Researcher: The binder covers a patch of the gammaproteobacterial PanD regulatory factor where nonpolar side chains lie among arginines, beside the target's amino terminus.

The target sequence is: MPVYAEIITQPAPQDAADLEILYPNDSEKLLANAVSGKLIIYGGRFNGRLLSAFTLTPIYGGDYQIARLSVREVTRRRGVARQLIIQAMKQLPDNLSSISADLRNAPELINLFAELGFQANNNLWCWQRGSK

The starting minibinder, 67 residues long, is: SPEKITLEFEKETGIFYVYDDNGNVKEVDSGLTSDFTEDELLSAVFDVLDSEGYPISDDYEFTLEVV

In silico complex, binder last:
Amino acid sequence: MPVYAEIITQPAPQDAADLEILYPNDSEKLLANAVSGKLIIYGGRFNGRLLSAFTLTPIYGGDYQIARLSVREVTRRRGVARQLIIQAMKQLPDNLSSISADLRNAPELINLFAELGFQANNNLWCWQRGSK
Amino acid sequence: SPEKITLEFEKETGIFYVYDDNGNVKEVDSGLTSDFTEDELLSAVFDVLDSEGYPISDDYEFTLEVV
Repeated sequence: MPVYAEIITQPAPQDAADLEILYPNDSEKLLANAVSGKLIIYGGRFNGRLLSAFTLTPIYGGDYQIARLSVREVTRRRGVARQLIIQAMKQLPDNLSSISADLRNAPELINLFAELGFQANNNLWCWQRGSK
Repeated sequence: SPEKITLEFEKETGIFYVYDDNGNVKEVDSGLTSDFTEDELLSAVFDVLDSEGYPISDDYEFTLEVV
């Protein structure tokens, strides 16, 4: 199984445990928000385990924000986060028209986001559905 | 469609058996001992994939079996 991007809506007990590793002391709040529809959690799954995750949060209309990217320490710099984002871009909500990302605290991701078609706009990196 | 790669990890010996989509098999010594942790196994899996030229991408589908 490659790293598959998966929307986490009904987490199994193992998924909840994995998300707690990814988001110490914050995973229950994030899951509650995902279940209630306030945000979407994308999880990167490998061999049954969630090894990475991030959130996609609606701002207004079709505008969304990517945040809270996390990876398991032992998988860092092996392409897990990169593959998660690539796969998630293929499974965006139908009503999504744009994505913004604040990469000021994660400048190592700028090249990836640029390769995916994000463009710098002030303090954010922005992507529009259907544009080149 | 992605090339299917199967890793079979023999925990008593620490050896991976790496099967490609054509049925070829290669043995790779992980260096792990039988008291490995889950994180140590995950690290070894990604090390073996890298050393065998199988990057994490859409080109491959991986299966891990522990025996």

How do they meet?

Modeller: The binder's first helix lies across target Phe46, Leu51, Val74, Thr75 and Val80, with target Arg49, Arg72 and Arg78 nearby. The binder's following loop and fourth strand reach the amino terminus and target Gln83. Both chains have a Phe46, and replacements always refer to the binder. Every structure and binding effect here is computed, not measured.

Researcher: Can I order Phe46 to Arg with Phe62 to Leu without worrying about losing binding?

Modeller: No, predicted binding drops sharply. The binder's Phe46 ring projects from the helix onto target Phe46, Leu51, Thr75, Arg78 and Val80, while strand residue Phe62 meets target Met1 and Phe46. The variant cannot be placed reliably. A positive charge probably suits that largely nonpolar site poorly, though either replacement could contribute.

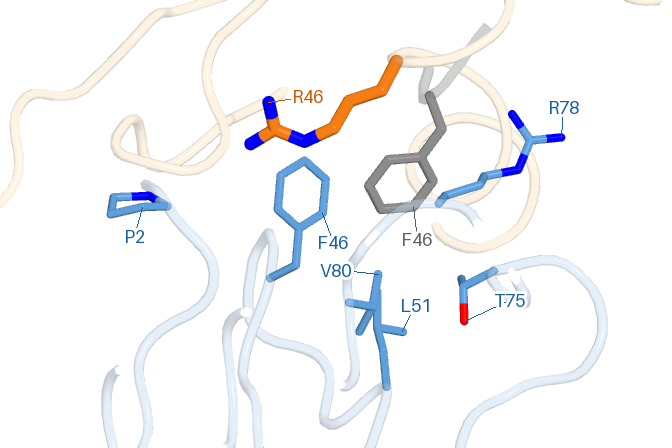
Phe46 to Arg, overlaid on the earlier pose, with the old side chain gray, the new one orange, and target residues including Phe46, Leu51 and Arg78 blue. The close-ups each come from a single predicted structure, whose polar contacts are dashed; only those that persist from model to model count as bonds in the text.

Researcher: Should I prioritize Asp39 to Trp, Val45 to Met, Phe46 to Leu and Leu49 to Met, all in the helix?

Modeller: No, computed binding falls, and the pose becomes uncertain. Tryptophan cannot keep Asp39's salt bridge to target Arg72, and leucine offers less surface than the ring. The methionines replace residues near target Phe46, but their effects cannot be separated.

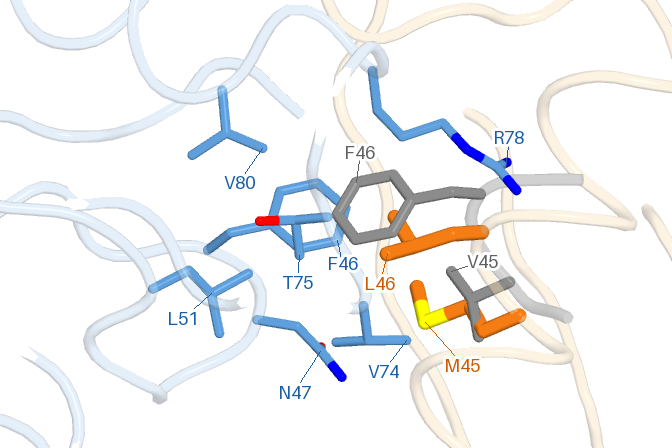
Phe46 to Leu and Val45 to Met near target Phe46, Leu51 and Val80.

Researcher: Give a verdict on Asp39 to Asn, Ser43 to Ala, Phe46 to Asn and Thr63 to Ser: tighter, looser or the same?

Modeller: Much looser in the prediction, with no dependable placement. Binder Ser43 and Thr63 only graze the target, so the likelier costs are neutralizing the partner of target Arg72 and exchanging the ring for a small polar amide.

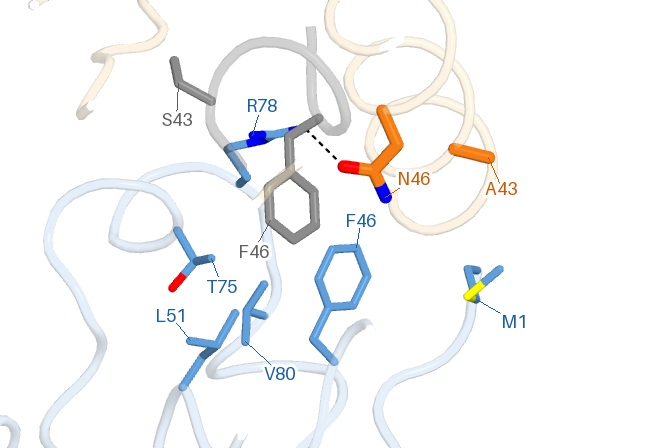
Phe46 to Asn and Ser43 to Ala near target Phe46, Thr75 and Arg78.

Researcher: Is Phe46 to Ala with Asp47 to Phe safe to order?

Modeller: No, binding is expected to drop, and the docking is unclear. Alanine removes most of the packing surface, and replacing Asp47 removes a salt bridge to target Arg78. A ring one position along the helix apparently does not compensate.

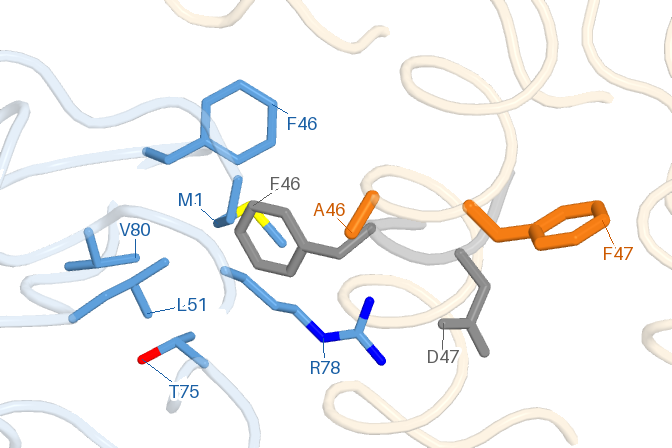
Phe46 to Ala and Asp47 to Phe near target Leu51, Arg78 and Val80.

Researcher: Does Phe46 to Glu with Glu61 to Tyr deserve priority?

Modeller: No, modelled binding falls steeply, leaving no trustworthy pose. In the incumbent, still the starting design, strand residue Glu61 rests against target Met1 and Pro2. Changing it may matter, but I suspect the cost of burying a carboxylate where the ring sits.

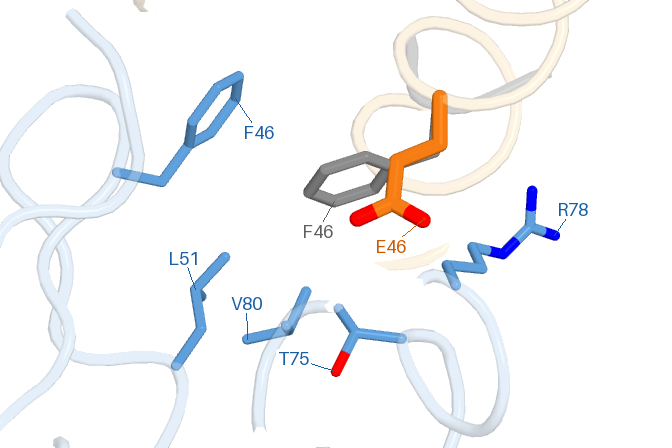
Phe46 to Glu, overlaid on the earlier pose, near target Phe46, Leu51 and Val80.

Researcher: What is the verdict on Ser43 to Lys, Val45 to Thr, Ile56 to Val and Phe62 to Ile?

Modeller: Tighter, as predicted, so this becomes the incumbent. Loop residue Val56 trades target Val3 for Pro2 and Gly79 while keeping Gln83. Binder Thr45 and Ile62 still touch target Phe46, and Ile62 adds target Pro2, which binder Glu61 releases. The backbone hydrogen bond with target Met1 passes from binder position 62 to Tyr60, and binder Asp50 gains a salt bridge to target Arg78. Together these shifts seem to outweigh putting Lys43's positive charge near that arginine.

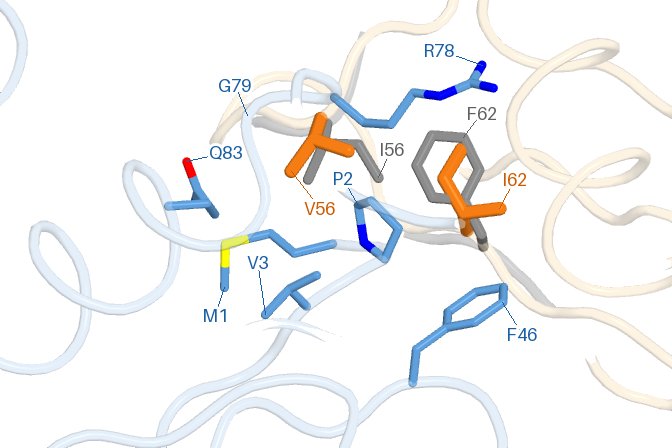
Ile56 to Val and Phe62 to Ile near target Pro2, Phe46, Gly79 and Gln83.

Researcher: Can I order Val56 to Ala with Glu61 to Trp and keep binding?

Modeller: No, a large loss is predicted. Ala56 touches target Met1 and Gly79 but loses Pro2 and Gln83. Binder Phe46 also loses target Val80, and binder Asp58 its hydrogen bond to target Gln87. New contacts, including Trp61 against target Tyr4, apparently cannot repay that.

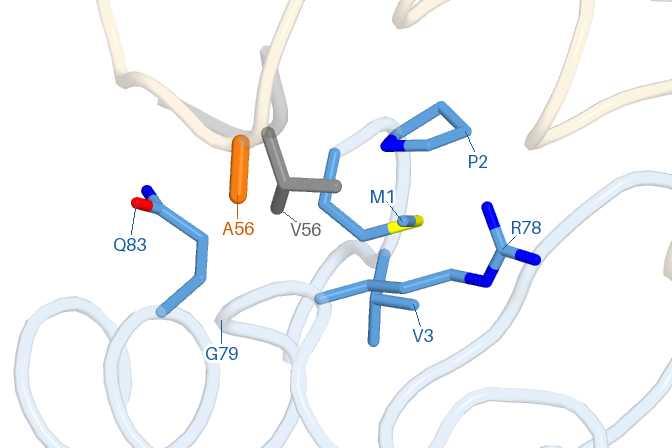
Val56 to Ala near target Met1, Pro2, Gly79 and Gln83.

Researcher: Should Phe46 to Asp with Asp58 to Ser be high on my list?

Modeller: No, computed binding is far weaker and the arrangement unresolved. A short, charged aspartate is a poor substitute for the ring, and serine cannot keep Asp58's salt bridge from the loop to target Lys90. Both plausibly hurt.

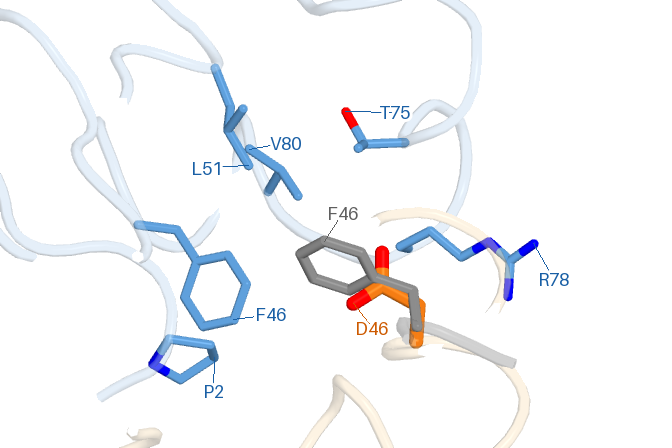
Phe46 to Asp, overlaid on the earlier pose, near target Phe46, Leu51 and Thr75.

Researcher: Tighter, looser or the same for Glu38 to Asp with Leu49 to Met?

Modeller: Tighter in the model, and both carry forward. The shorter Asp38 pairs with target Arg72 as well as Arg49. Further along the helix, flexible Met49 reaches target Phe46, where leucine has no consistent contact. Either gain could explain the improvement.

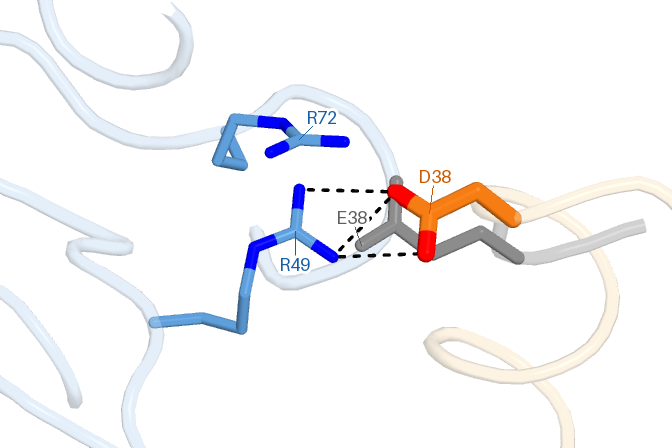
Glu38 to Asp with target Arg49 and Arg72.

Researcher: Could I safely order Asp39 to Tyr with Asp50 to Glu?

Modeller: No, expected binding drops greatly. Tyr39 stays against target Val74 and hydrogen bonds to Glu73, but gives up the salt bridge to Arg72. Binder Leu42 also loses target Thr75. Since Glu50 still pairs with target Arg78, position 39 is the likelier cause.

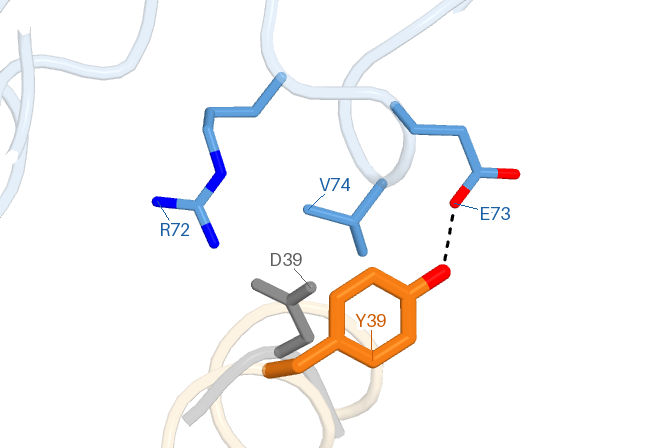
Asp39 to Tyr with target Arg72, Glu73 and Val74.

Researcher: Would you prioritize Leu42 to Ser with Tyr60 to Trp?

Modeller: No, predicted binding falls heavily, and no clear pose emerges. Helix residue Leu42 covers target Leu51, Val74 and Thr75, which a small polar serine probably cannot do. Tryptophan's bulk may also disturb the loop where Tyr60 meets target Met1 and Pro2.

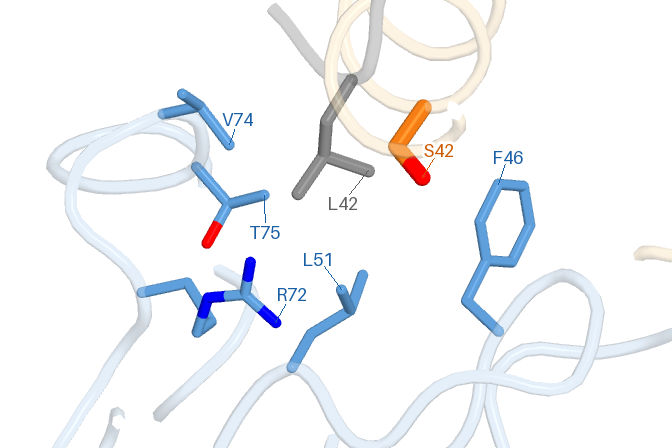
Leu42 to Ser near target Leu51, Val74 and Thr75.

Researcher: Your verdict on Ser57 to Asp with Asp58 to Ile?

Modeller: Far looser as computed, with an uncertain placement. In this incumbent both loop residues only brush the target, so the contacts do not explain the loss.

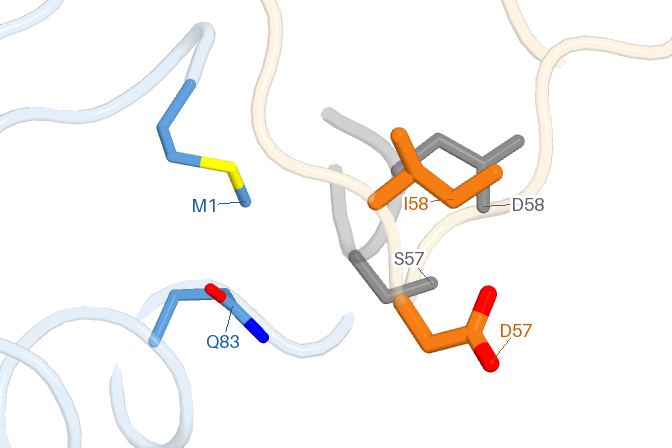
Asp58 to Ile and Ser57 to Asp, overlaid on the earlier pose, near target Met1 and Gln83.

Researcher: Can I order Val56 to Leu with Tyr60 to Phe without concern?

Modeller: No, modelled binding drops sharply. Leu56 keeps target Val80 and reaches target Phe46, but abandons Pro2, Val3 and Gln83. Phe60 retains the backbone bond to target Met1, yet both it and binder Ile62 lose target Pro2. Even conservative replacements seem able to spoil the fit around the amino terminus.

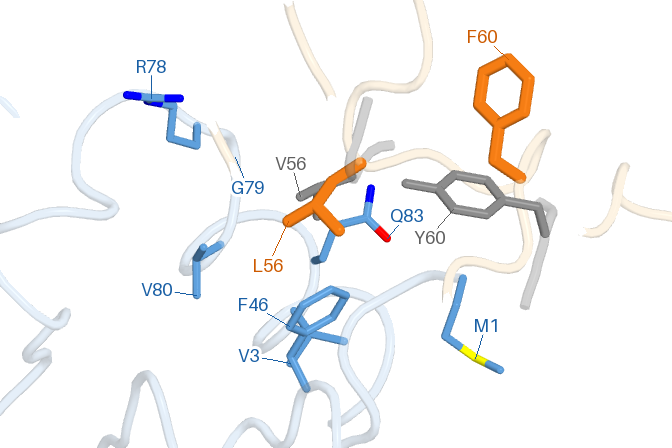
Val56 to Leu and Tyr60 to Phe near target Met1, Phe46, Val80 and Gln83.

Researcher: Should I prioritize Asp38 to Asn, Asp39 to Pro, Asp50 to Ala and Asp59 to Gln?

Modeller: No, predicted binding is much weaker, without a reliable pose. The helix gives up acids that pair with target Arg49, Arg72 and Arg78, and proline may distort it. Loop residue Asp59 touches target Met1, but lost charge pairing is the more obvious suspect.

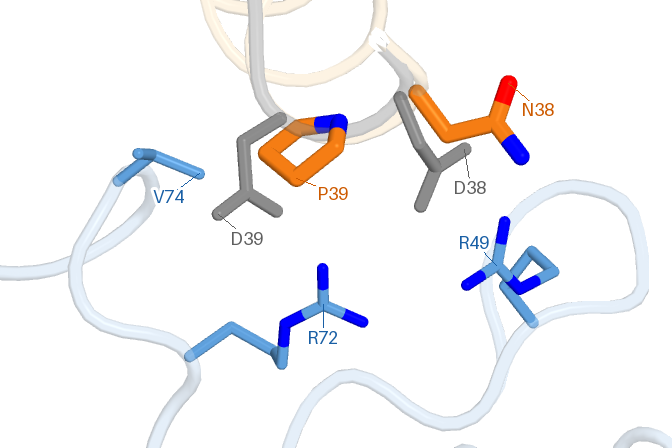
Asp39 to Pro and Asp38 to Asn, overlaid on the earlier pose, near target Arg49, Arg72 and Val74.

Researcher: Tighter, looser or unchanged with Val56 to Ala, Ser57 to Arg, Asp59 to Gly and Ile62 to Lys?

Modeller: Much looser by prediction, and its position on the target is unresolved. Binder Val56 and Ile62 both rest on target Pro2, so shrinking one and charging the other probably undermines that packing. Added positive charge may also be unwelcome on this arginine-rich surface.

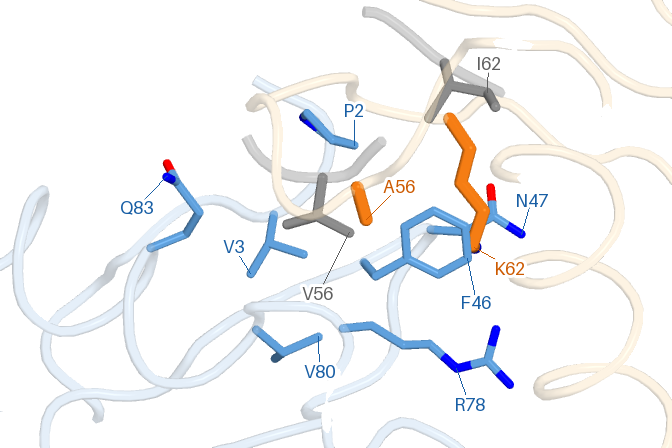
Val56 to Ala and Ile62 to Lys, overlaid on the earlier pose, near target Pro2, Val3 and Phe46.

Researcher: Can I order Pro55 to Tyr with Ser57 to Asp without losing binding?

Modeller: Yes, binding is predicted to improve, making this the incumbent. Asp57 turns a glancing contact into a salt bridge with target Arg82 and a hydrogen bond to Gln83, while binder Val56 gains target Arg78. Tyr55, like proline, only skims target Pro2, though it might reshape the loop. Asp57 also appears in the much weaker variant with Ile58, so the accompanying replacement evidently matters.

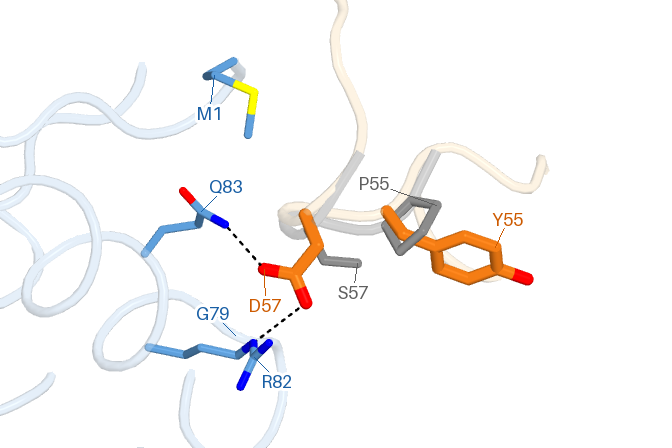
Ser57 to Asp and Pro55 to Tyr near target Arg82 and Gln83.

Researcher: Is Ile62 to Ser with Leu64 to Tyr one to prioritize?

Modeller: No, computed binding falls a long way. Ser62 scarcely reaches target Pro2 and Phe46, and Tyr64 touches target Asn47 without the former backbone hydrogen bond. The binder's loop also loses packing on target Arg78 and Gly79 and its hydrogen bond to Gln83, suggesting that the strand helps position it.

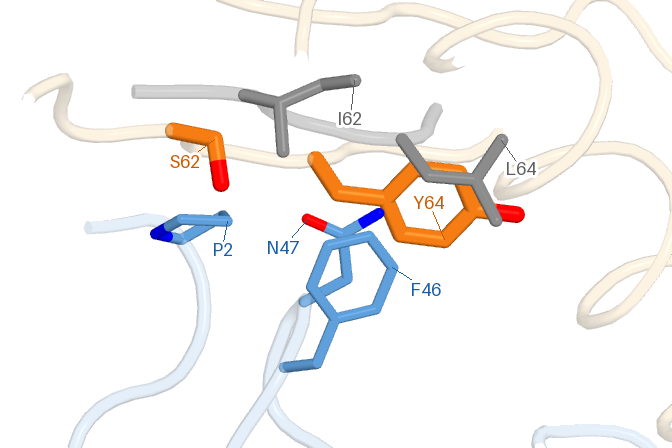
Ile62 to Ser and Leu64 to Tyr near target Pro2, Phe46 and Asn47.

Researcher: Which design is best overall?

Modeller: The variant that adds Tyr55 and Asp57 to the retained Asp38, Lys43, Thr45, Met49, Val56 and Ile62. Its predicted binding is far better than the starting design's, and its interface is modelled with confidence.

Its sequence is: SPEKITLEFEKETGIFYVYDDNGNVKEVDSGLTSDFTDDELLKATFDVMDSEGYYVDDDYEITLEVV

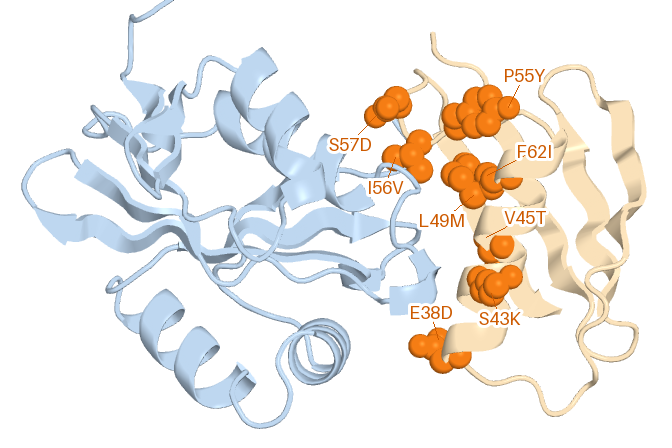
The whole final complex, with the target pale blue, the binder pale orange and side chains that differ from the start as orange spheres.

Researcher: What does this target want from a binder?

Modeller: The predictions favor a helix with a nonpolar center and acidic flanks. Binder Leu42 and aromatic Phe46 cover the patch around target Leu51 and Thr75, with Thr45 and Met49 against the target's Phe46. Aspartates at binder positions 38, 39, 47 and 50 meet target Arg49, Arg72 and Arg78.

Beyond the helix, they favor a closely fitted loop and strand: compact, branched Val56, acidic Asp57 facing target Arg82, Tyr60 and nonpolar Ile62 at the target's amino terminus, and Leu64 beside target Asn47.

Because the replacements come in groups, each preference is an inference. Still, the predictions argue against removing the binder's Phe46 ring, making positions 42 or 62 polar, neutralizing the helix's acids, putting alanine or leucine at 56, or putting isoleucine at 58.